# Fitting a minibinder to an ABM domain

The site on this ABM domain-containing protein posed a mixed chemical problem. Small hydrophobic side chains lay among amides, hydroxyls and charged groups, so a binder had to cover the greasy spots without leaving polar atoms buried and unpaired.

Target sequence: MVVLQIEHKVQNFDSWKKAFENDPIDRKKSGVRSYRIYRPGDDPNYVIIDLEFENLETAQNALSALRNLWTKVEGTVMFNPQIRILDLVETKVY

Starting 64-residue minibinder: SEEMSLESFLEFVPIQMIIYRAVLSMSGGEERREMRARIRRFRRAYRRSYRRYLRTGRIRFEMN

Structure prediction before any mutation:
């Protein structure tokens, strides 16, 4: 399991969330198996998104497509996204 | 999450169109035809939501 983590500022969370929900990139077709959205408690106009993929190759392919998209929308929709690919090492429930 | 403020709705629509146009520019063949169809559905959904707002004062946006 691999997570592509994206974080960036948003101008209006509700507007961003609605656009995200419309799924213009078709996340399922892109290999996204699930996602989580976080907002920092001290910054309501910032988002952190975890996209779960089956493997690294699928995550890298999706990232490549997303970087191409971001080139075309940077400065108008989102600004300076930070990206990491994460490998899940451990989960513990108490 | 079904209802939005008018302010958020008016900001959402241009954002969504910018993204759709960017995806369209990256698409060819069947993917491009599918994206054009999604843009048409989005425009219809936008018009329905706006007409509902004029009638009821509430925004509810749904793609169909």
């Amino acid at each position: 399991m691999v997570v592509l983590q994206i974080e960036h500022k948003v101008q209006n969370f509700d507007s961003w969330k609605k656009a995200f929900e419309n799924d213009p990139i078709d996340r399922k077709k892109s290999g996204v198996r699930s996602y989580r959205i976080y907002r920092p408690g001290d910054d309501p106009n910032y988002v952190i998104i975890d996209l779960e993929f089956e493997n690294l190759e699928t995550a890298q392919n999706a990232l490549s497509a997303l970087r191409n998209l971001w080139t075309k929308v940077e400065g108008t929709v989102m600004f300076n996204p930070q990206i990491r690919i994460l490998d899940l090492v451990e989960t513990k429930v108490y | 999450s079904e209802e939005m403020s008018l302010e958020s709705f008016l900001e959402f629509v241009p954002i969504q169109m910018i993204i759709y146009r960017a995806v369209l520019s990256m698409s060819g063949g069947e993917e491009r035809r599918e994206m054009r169809a999604r843009i048409r559905r989005f425009r219809r959904a936008y018009r329905r939501s706006y007409r509902r707002y004029l009638r009821t004062g509430r925004i509810r946006f749904e793609m169909n």

Every structure and binding effect described here was computed by a model that predicts complexes and assesses their interfaces; none was measured. At each step, a script made one or more substitutions in the running best, and they were carried forward only if the prediction improved.

## 1. Glu11Tyr

Glu11, in the binder's first helix, rested against the target's Asn12 and Ser15. With tyrosine there, predicted affinity decreased sharply. The model could no longer place the binder reliably, perhaps because a bulky, neutral ring suited this polar spot less than a carboxylate did.

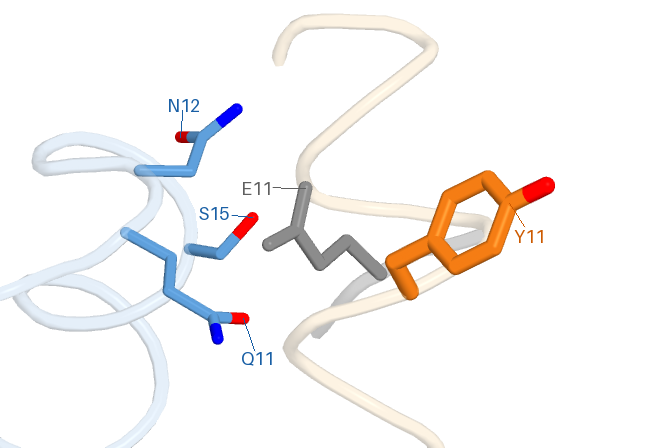
Glu11Tyr overlaid on the earlier pose, with the old side chain gray, the new one orange, and target Gln11, Asn12 and Ser15 blue. Throughout, dashed lines are the polar contacts of just the one model drawn; the text counts only contacts that most of the models share.

## 2. Ala22Gln

Further along that helix, Ala22 touched target Lys72. Glutamine made a poorer predicted binder. It reached target Leu69 and hydrogen-bonded to the Asn68 backbone, but binder Ile18 and Ile19 lost contact with target Val77. Accommodating the longer side chain may have cost more packing than it added.

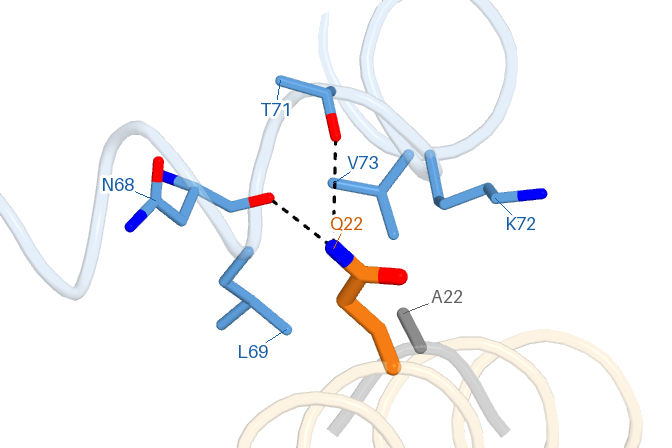
Ala22Gln beside target Asn68, Leu69 and Lys72.

## 3. Gln16Leu

Gln16, midway along the first helix, lay against target Ala19 and hydrogen-bonded to Asn22. Leucine brought a large predicted loss. No dependable binding position emerged; possibly its branched end fitted badly where the slimmer glutamine had been.

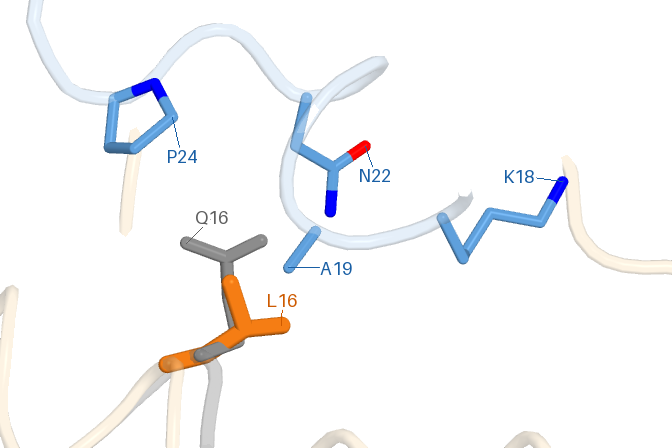
Gln16Leu overlaid on the earlier pose, near target Ala19, Asn22 and Pro24.

## 4. Met26Leu

Late in the first helix, Met26 contacted target Asn68, Leu69 and Lys72. Leucine left predicted affinity essentially unchanged and was not kept. It met the same residues, suggesting that either hydrophobic side chain could serve in this setting.

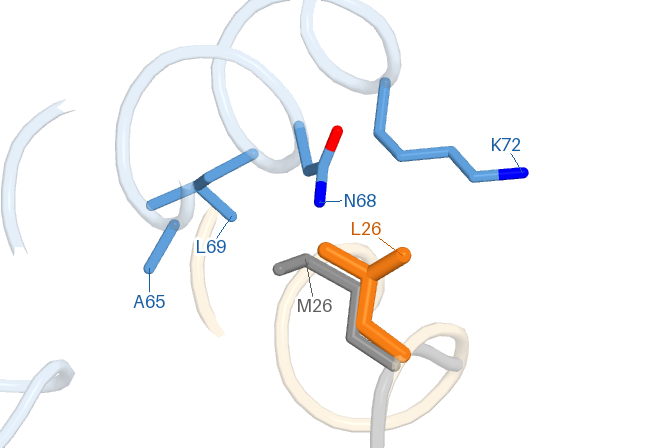
Met26Leu beside target Asn68, Leu69 and Lys72.

## 5. Gln16Met

Methionine replaced binder Gln16, the neighbor of target Ala19 and Asn22. The modelled interface improved, and this became the running best. Met16 gave up the hydrogen bond but kept both neighbors and reached target Pro24. Binder Tyr20 now hydrogen-bonded to target Asn22, and binder Glu34 formed a salt bridge with target Lys29. Given leucine's result, a flexible, unbranched shape probably mattered more than hydrophobicity alone.

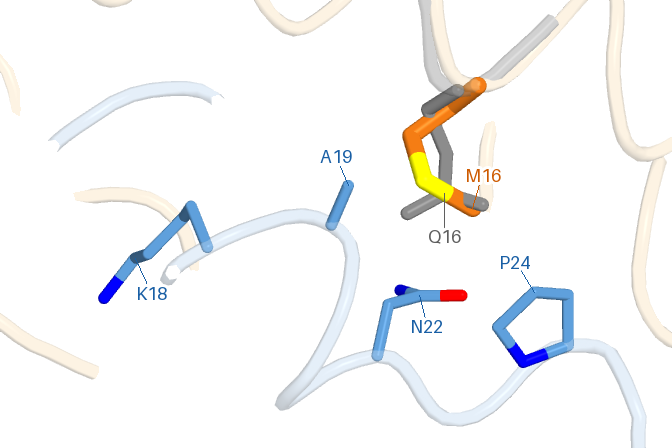
Gln16Met beside target Ala19, Asn22 and Pro24.

## 6. Met26Leu alongside Met16

Binder Met26, still against target Asn68, Leu69 and Lys72, was again changed to leucine. The modelled interface deteriorated severely. The binder shifted, Leu26 had no stable partner, and binder Glu11 lost its hydrogen bond to target Asn12. The contacts did not explain why a previously neutral substitution now moved the binder.

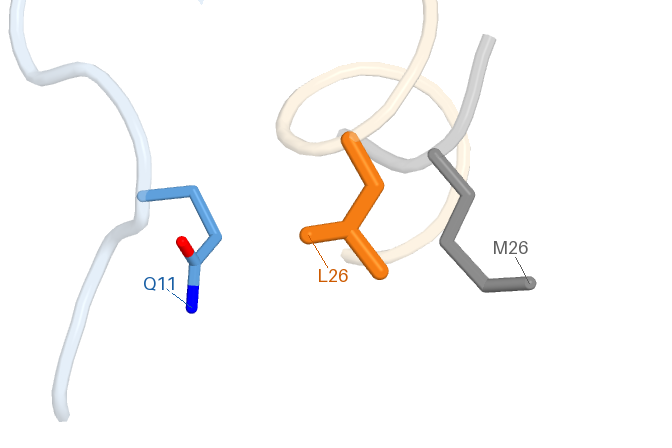
Met26Leu with target Gln11, the old binder overlaid on the new pose.

## 7. Met16Gln, Ile19Leu, Arg21Leu and Met63Phe

Binder Met16 touched target Ala19, Asn22 and Pro24, while binder Ile19 spanned target Pro24 and Val77. The binder's Arg21 had no regular partner, and its loop residue Met63 grazed Asn22. Together, the substitutions gave a far poorer predicted binder. Its placement was uncertain. Undoing step 5 probably contributed, but the individual effects could not be separated.

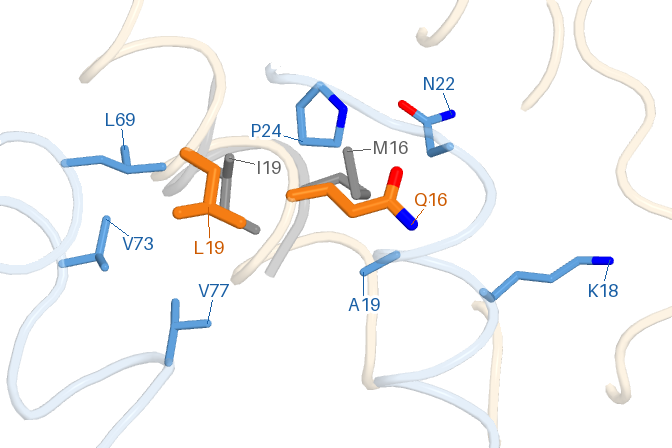
Ile19Leu and Met16Gln overlaid on the earlier pose, near target Asn22, Pro24 and Val77.

## 8. Ile15Lys, Ile19Gln, Phe42Tyr and Phe61Met

Binder Ile15 and Ile19 both leaned on target Val77; Phe42 in the binder's second helix and Phe61 in a loop only brushed the target. Predicted affinity decreased steeply, and the model found no convincing arrangement. Putting polar groups against Val77 was a plausible cause, though not an isolated one.

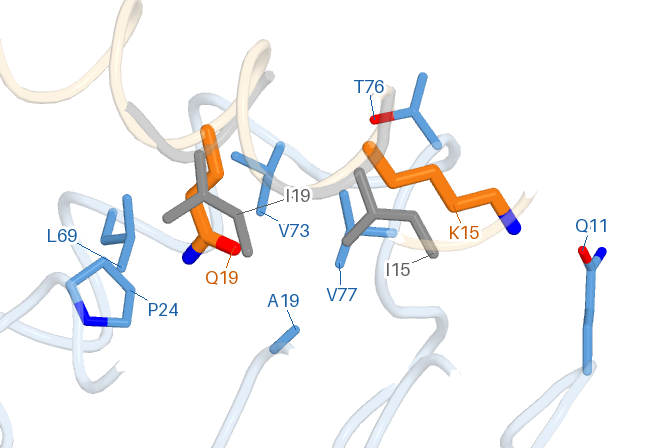
Ile19Gln and Ile15Lys overlaid on the earlier pose, near target Pro24, Val73 and Val77.

## 9. Ser8Thr

Ser8, early in the first helix, made a backbone hydrogen bond with target Ser15. Threonine caused a large predicted loss, leaving the binding position unresolved. Its branching is less favorable in helices, but no contact accounted for so strong an effect from an added methyl group.

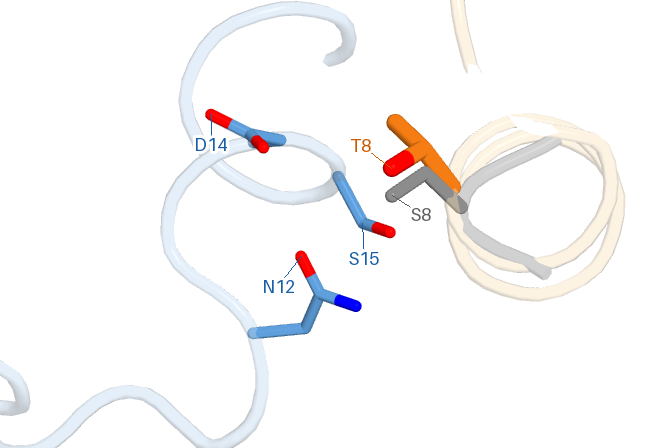
Ser8Thr overlaid on the earlier pose, near target Asn12, Asp14 and Ser15.

## 10. Glu11Asn

In the running best, Glu11 hydrogen-bonded to target Asn12 and Ser15. The asparagine variant was a much poorer predicted binder, with no trustworthy placement. Asparagine can also form hydrogen bonds, so, as with tyrosine, the missing negative charge may have mattered.

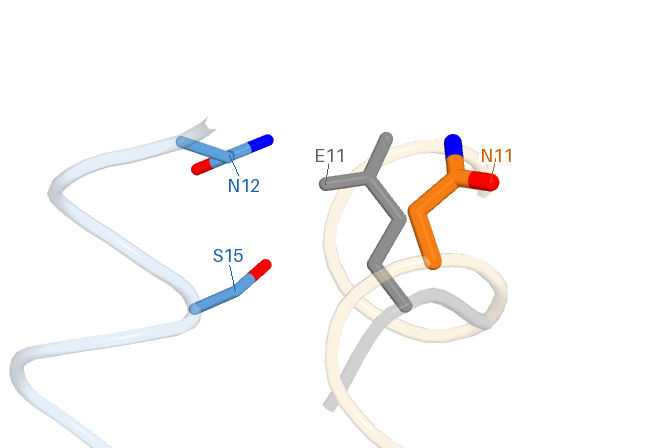
Glu11Asn overlaid on the earlier pose, near target Asn12 and Ser15.

## 11. Glu2Asp

Glu2, in the binder's opening loop, scarcely reached target Lys18. Predicted affinity held about level with aspartate, so the running best stood. Asp2 formed a salt bridge with Lys18, while binder Glu11 lost its hydrogen bond to target Asn12. These may have cancelled, and exposed salt bridges often add little.

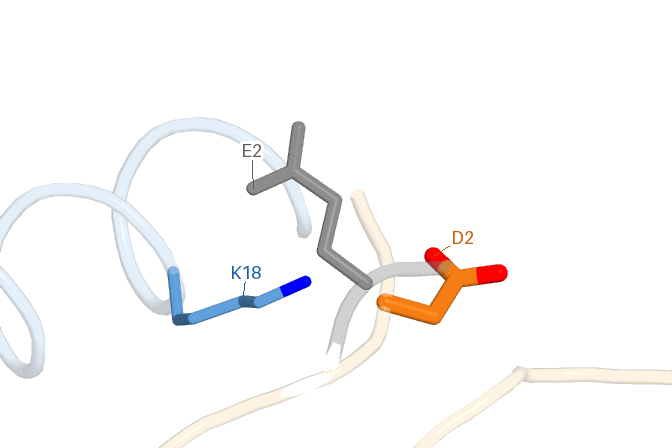
Glu2Asp beside target Lys18.

## 12. Ser8Thr, Glu11Asp, Ile15Glu and Met26Leu

Along the first helix, Ser8 met target Ser15, Glu11 met Asn12 and Ser15, Ile15 met Val77, and Met26 met Asn68, Leu69 and Lys72. The combination produced a predicted gain, and all four substitutions were carried forward.

Thr8 nestled against target Asp14 and Ser15, and Asp11 kept both the charge and the hydrogen bond to Asn12. Glu15 still touched Val77 while hydrogen-bonding to target Ser15, and Leu26 retained methionine's partners. Ser8Thr and Met26Leu had each been damaging alone in this same design, so the substitutions apparently depended on one another, and none could take sole credit.

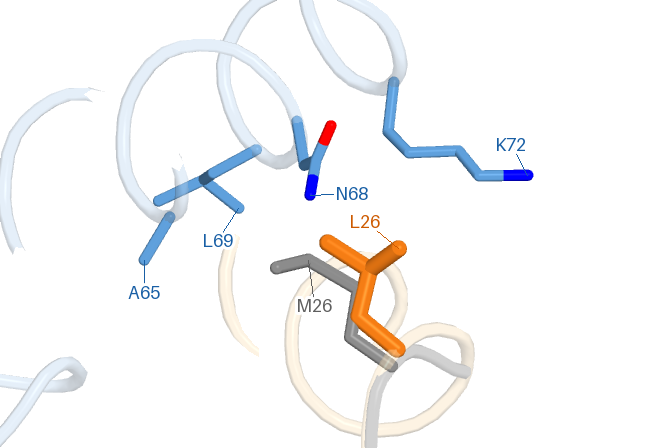
Met26Leu beside target Ala65, Asn68, Leu69 and Lys72.

## 13. Val23Ile

Val23, in the first helix, touched target Leu69. Predicted affinity increased with isoleucine, which joined the running best. Ile23 kept Leu69 and also reached target Pro24, so its extra carbon probably filled space between these hydrophobic residues.

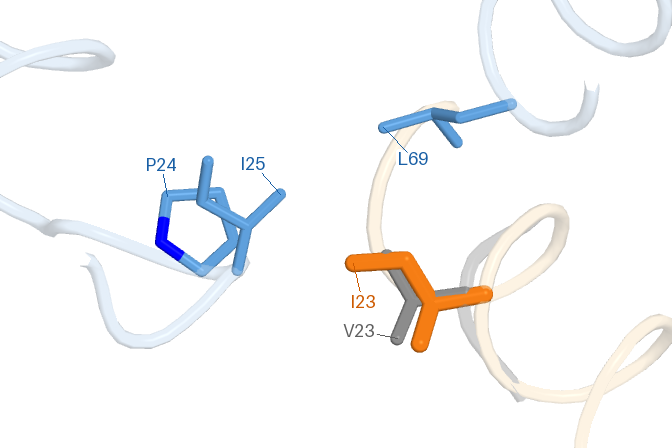
Val23Ile beside target Pro24, Ile25 and Leu69.

## 14. Phe9Leu, Glu15Ile, Ile19Leu and Tyr20Trp

Binder Phe9 had no lasting target contact. Its helix neighbors did: Glu15 with target Ser15 and Val77, Ile19 with Pro24 and Val77, and Tyr20 with Asn22 and Pro24. The modelled interface deteriorated greatly, and the binder's position became uncertain. Removing the hydrogen-bonding groups of Glu15 and Tyr20, or reshaping Ile19, could each have contributed.

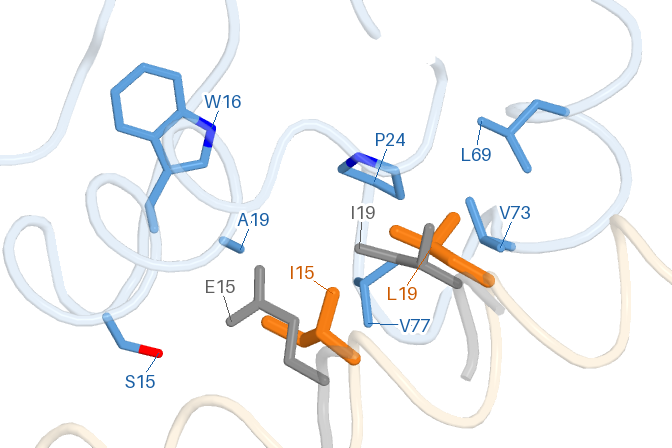
Ile19Leu and Glu15Ile overlaid on the earlier pose, near target Ser15, Pro24 and Val77.

## 15. Phe61Val

The binder's loop residue Phe61 made only glancing contact with target Asn22. Valine led to a large predicted loss. It made no consistent target contact, and the salt bridge from binder Glu34 to target Lys29 disappeared. That hardly explained the size of the effect; the ring may have supported the binder's own fold.

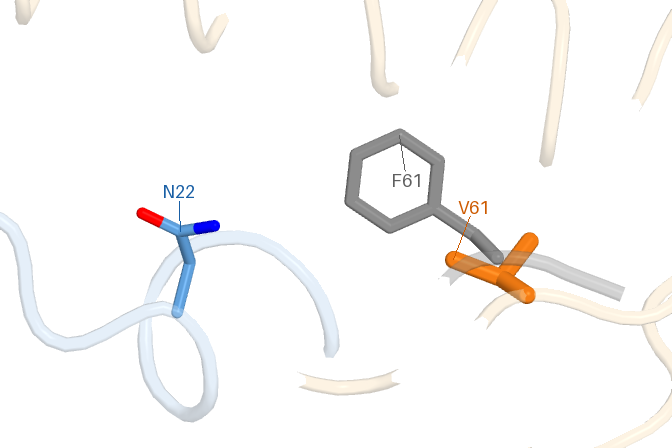
Phe61Val with target Asn22.

## 16. Ile19Glu

Binder Ile19 sat against target Pro24 and Val77. Glutamate made a far poorer predicted binder, one the model could not position with confidence. The likely cost was stripping water from a carboxylate between nonpolar side chains that offered it no hydrogen bonds.

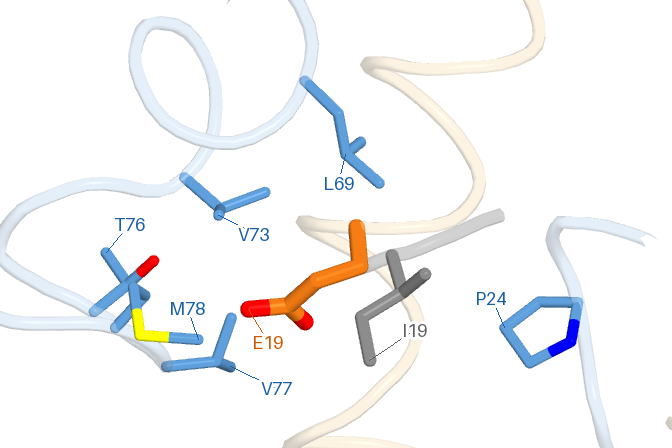
Ile19Glu overlaid on the earlier pose, near target Pro24, Leu69 and Val77.

## 17. Thr8Glu, Ile18Ala, Leu26Ser and Asn64Pro

In the binder, Thr8 touched target Asp14 and Ser15, Ile18 covered Val73, Thr76 and Val77, and Leu26 met Asn68, Leu69 and Lys72. Its terminal Asn64 had no stable partner. Predicted affinity decreased by a wide margin.

Glu8 sat near the like charge of Asp14, Ala18 and Ser26 only skimmed the target, and binder Asp11 and Glu15 lost their hydrogen bonds. Repulsion and reduced packing probably outweighed a new hydrogen bond from binder Ser25 to target Lys72.

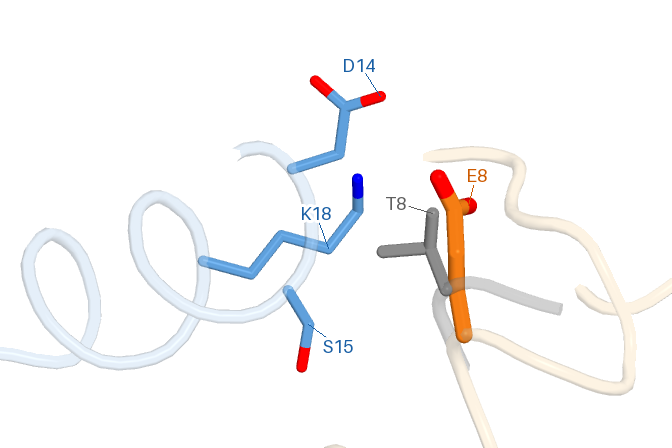
Thr8Glu beside target Asp14, Ser15 and Lys18.

## What this target wants from a binder

The best design came from step 13. Carrying Ser8Thr, Glu11Asp, Ile15Glu, Gln16Met, Val23Ile and Met26Leu, it was a far better predicted binder than the start, with a confidently modelled interface.

Final sequence: SEEMSLETFLDFVPEMMIIYRAILSLSGGEERREMRARIRRFRRAYRRSYRRYLRTGRIRFEMN

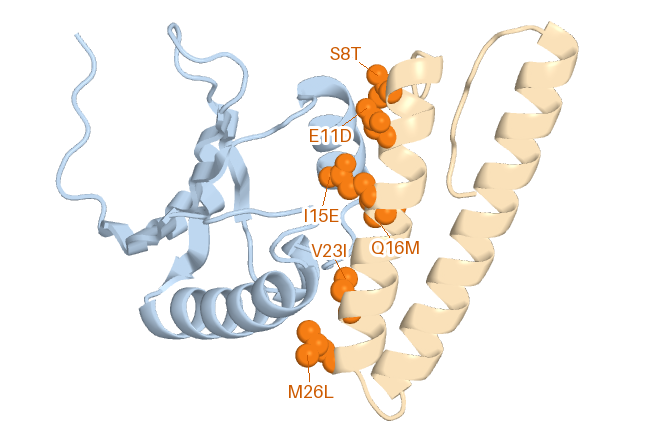
The final complex, with the target pale blue, the binder pale orange, and side chains that differ from the start as orange spheres.

The predictions favored a helix with a closely fitted hydrophobic face. Flexible Met16, Ile19 and Ile23 gathered around target Pro24, while binder Ile18 and Ile19 covered target Val77. Position 22 did better with alanine than glutamine, and position 26 took methionine or, depending on the other substitutions, leucine.

Around that face, the favored design supplied polar partners: an acid at position 11 for target Asn12, Glu15 for target Ser15, and Tyr20 for target Asn22. From the binder's second helix, Glu34 paired with target Lys29, and Arg38 hydrogen-bonded to the target backbone at Asn22 and Asp23.

The predictions disfavored tyrosine or asparagine at binder position 11, leucine at 16, glutamate at 19 and valine in place of Phe61. Less certainly, they argued against an acid facing target Asp14 and small side chains at binder positions 18 and 26. Threonine at 8 and leucine at 26 were favored only in combination with Asp11 and Glu15.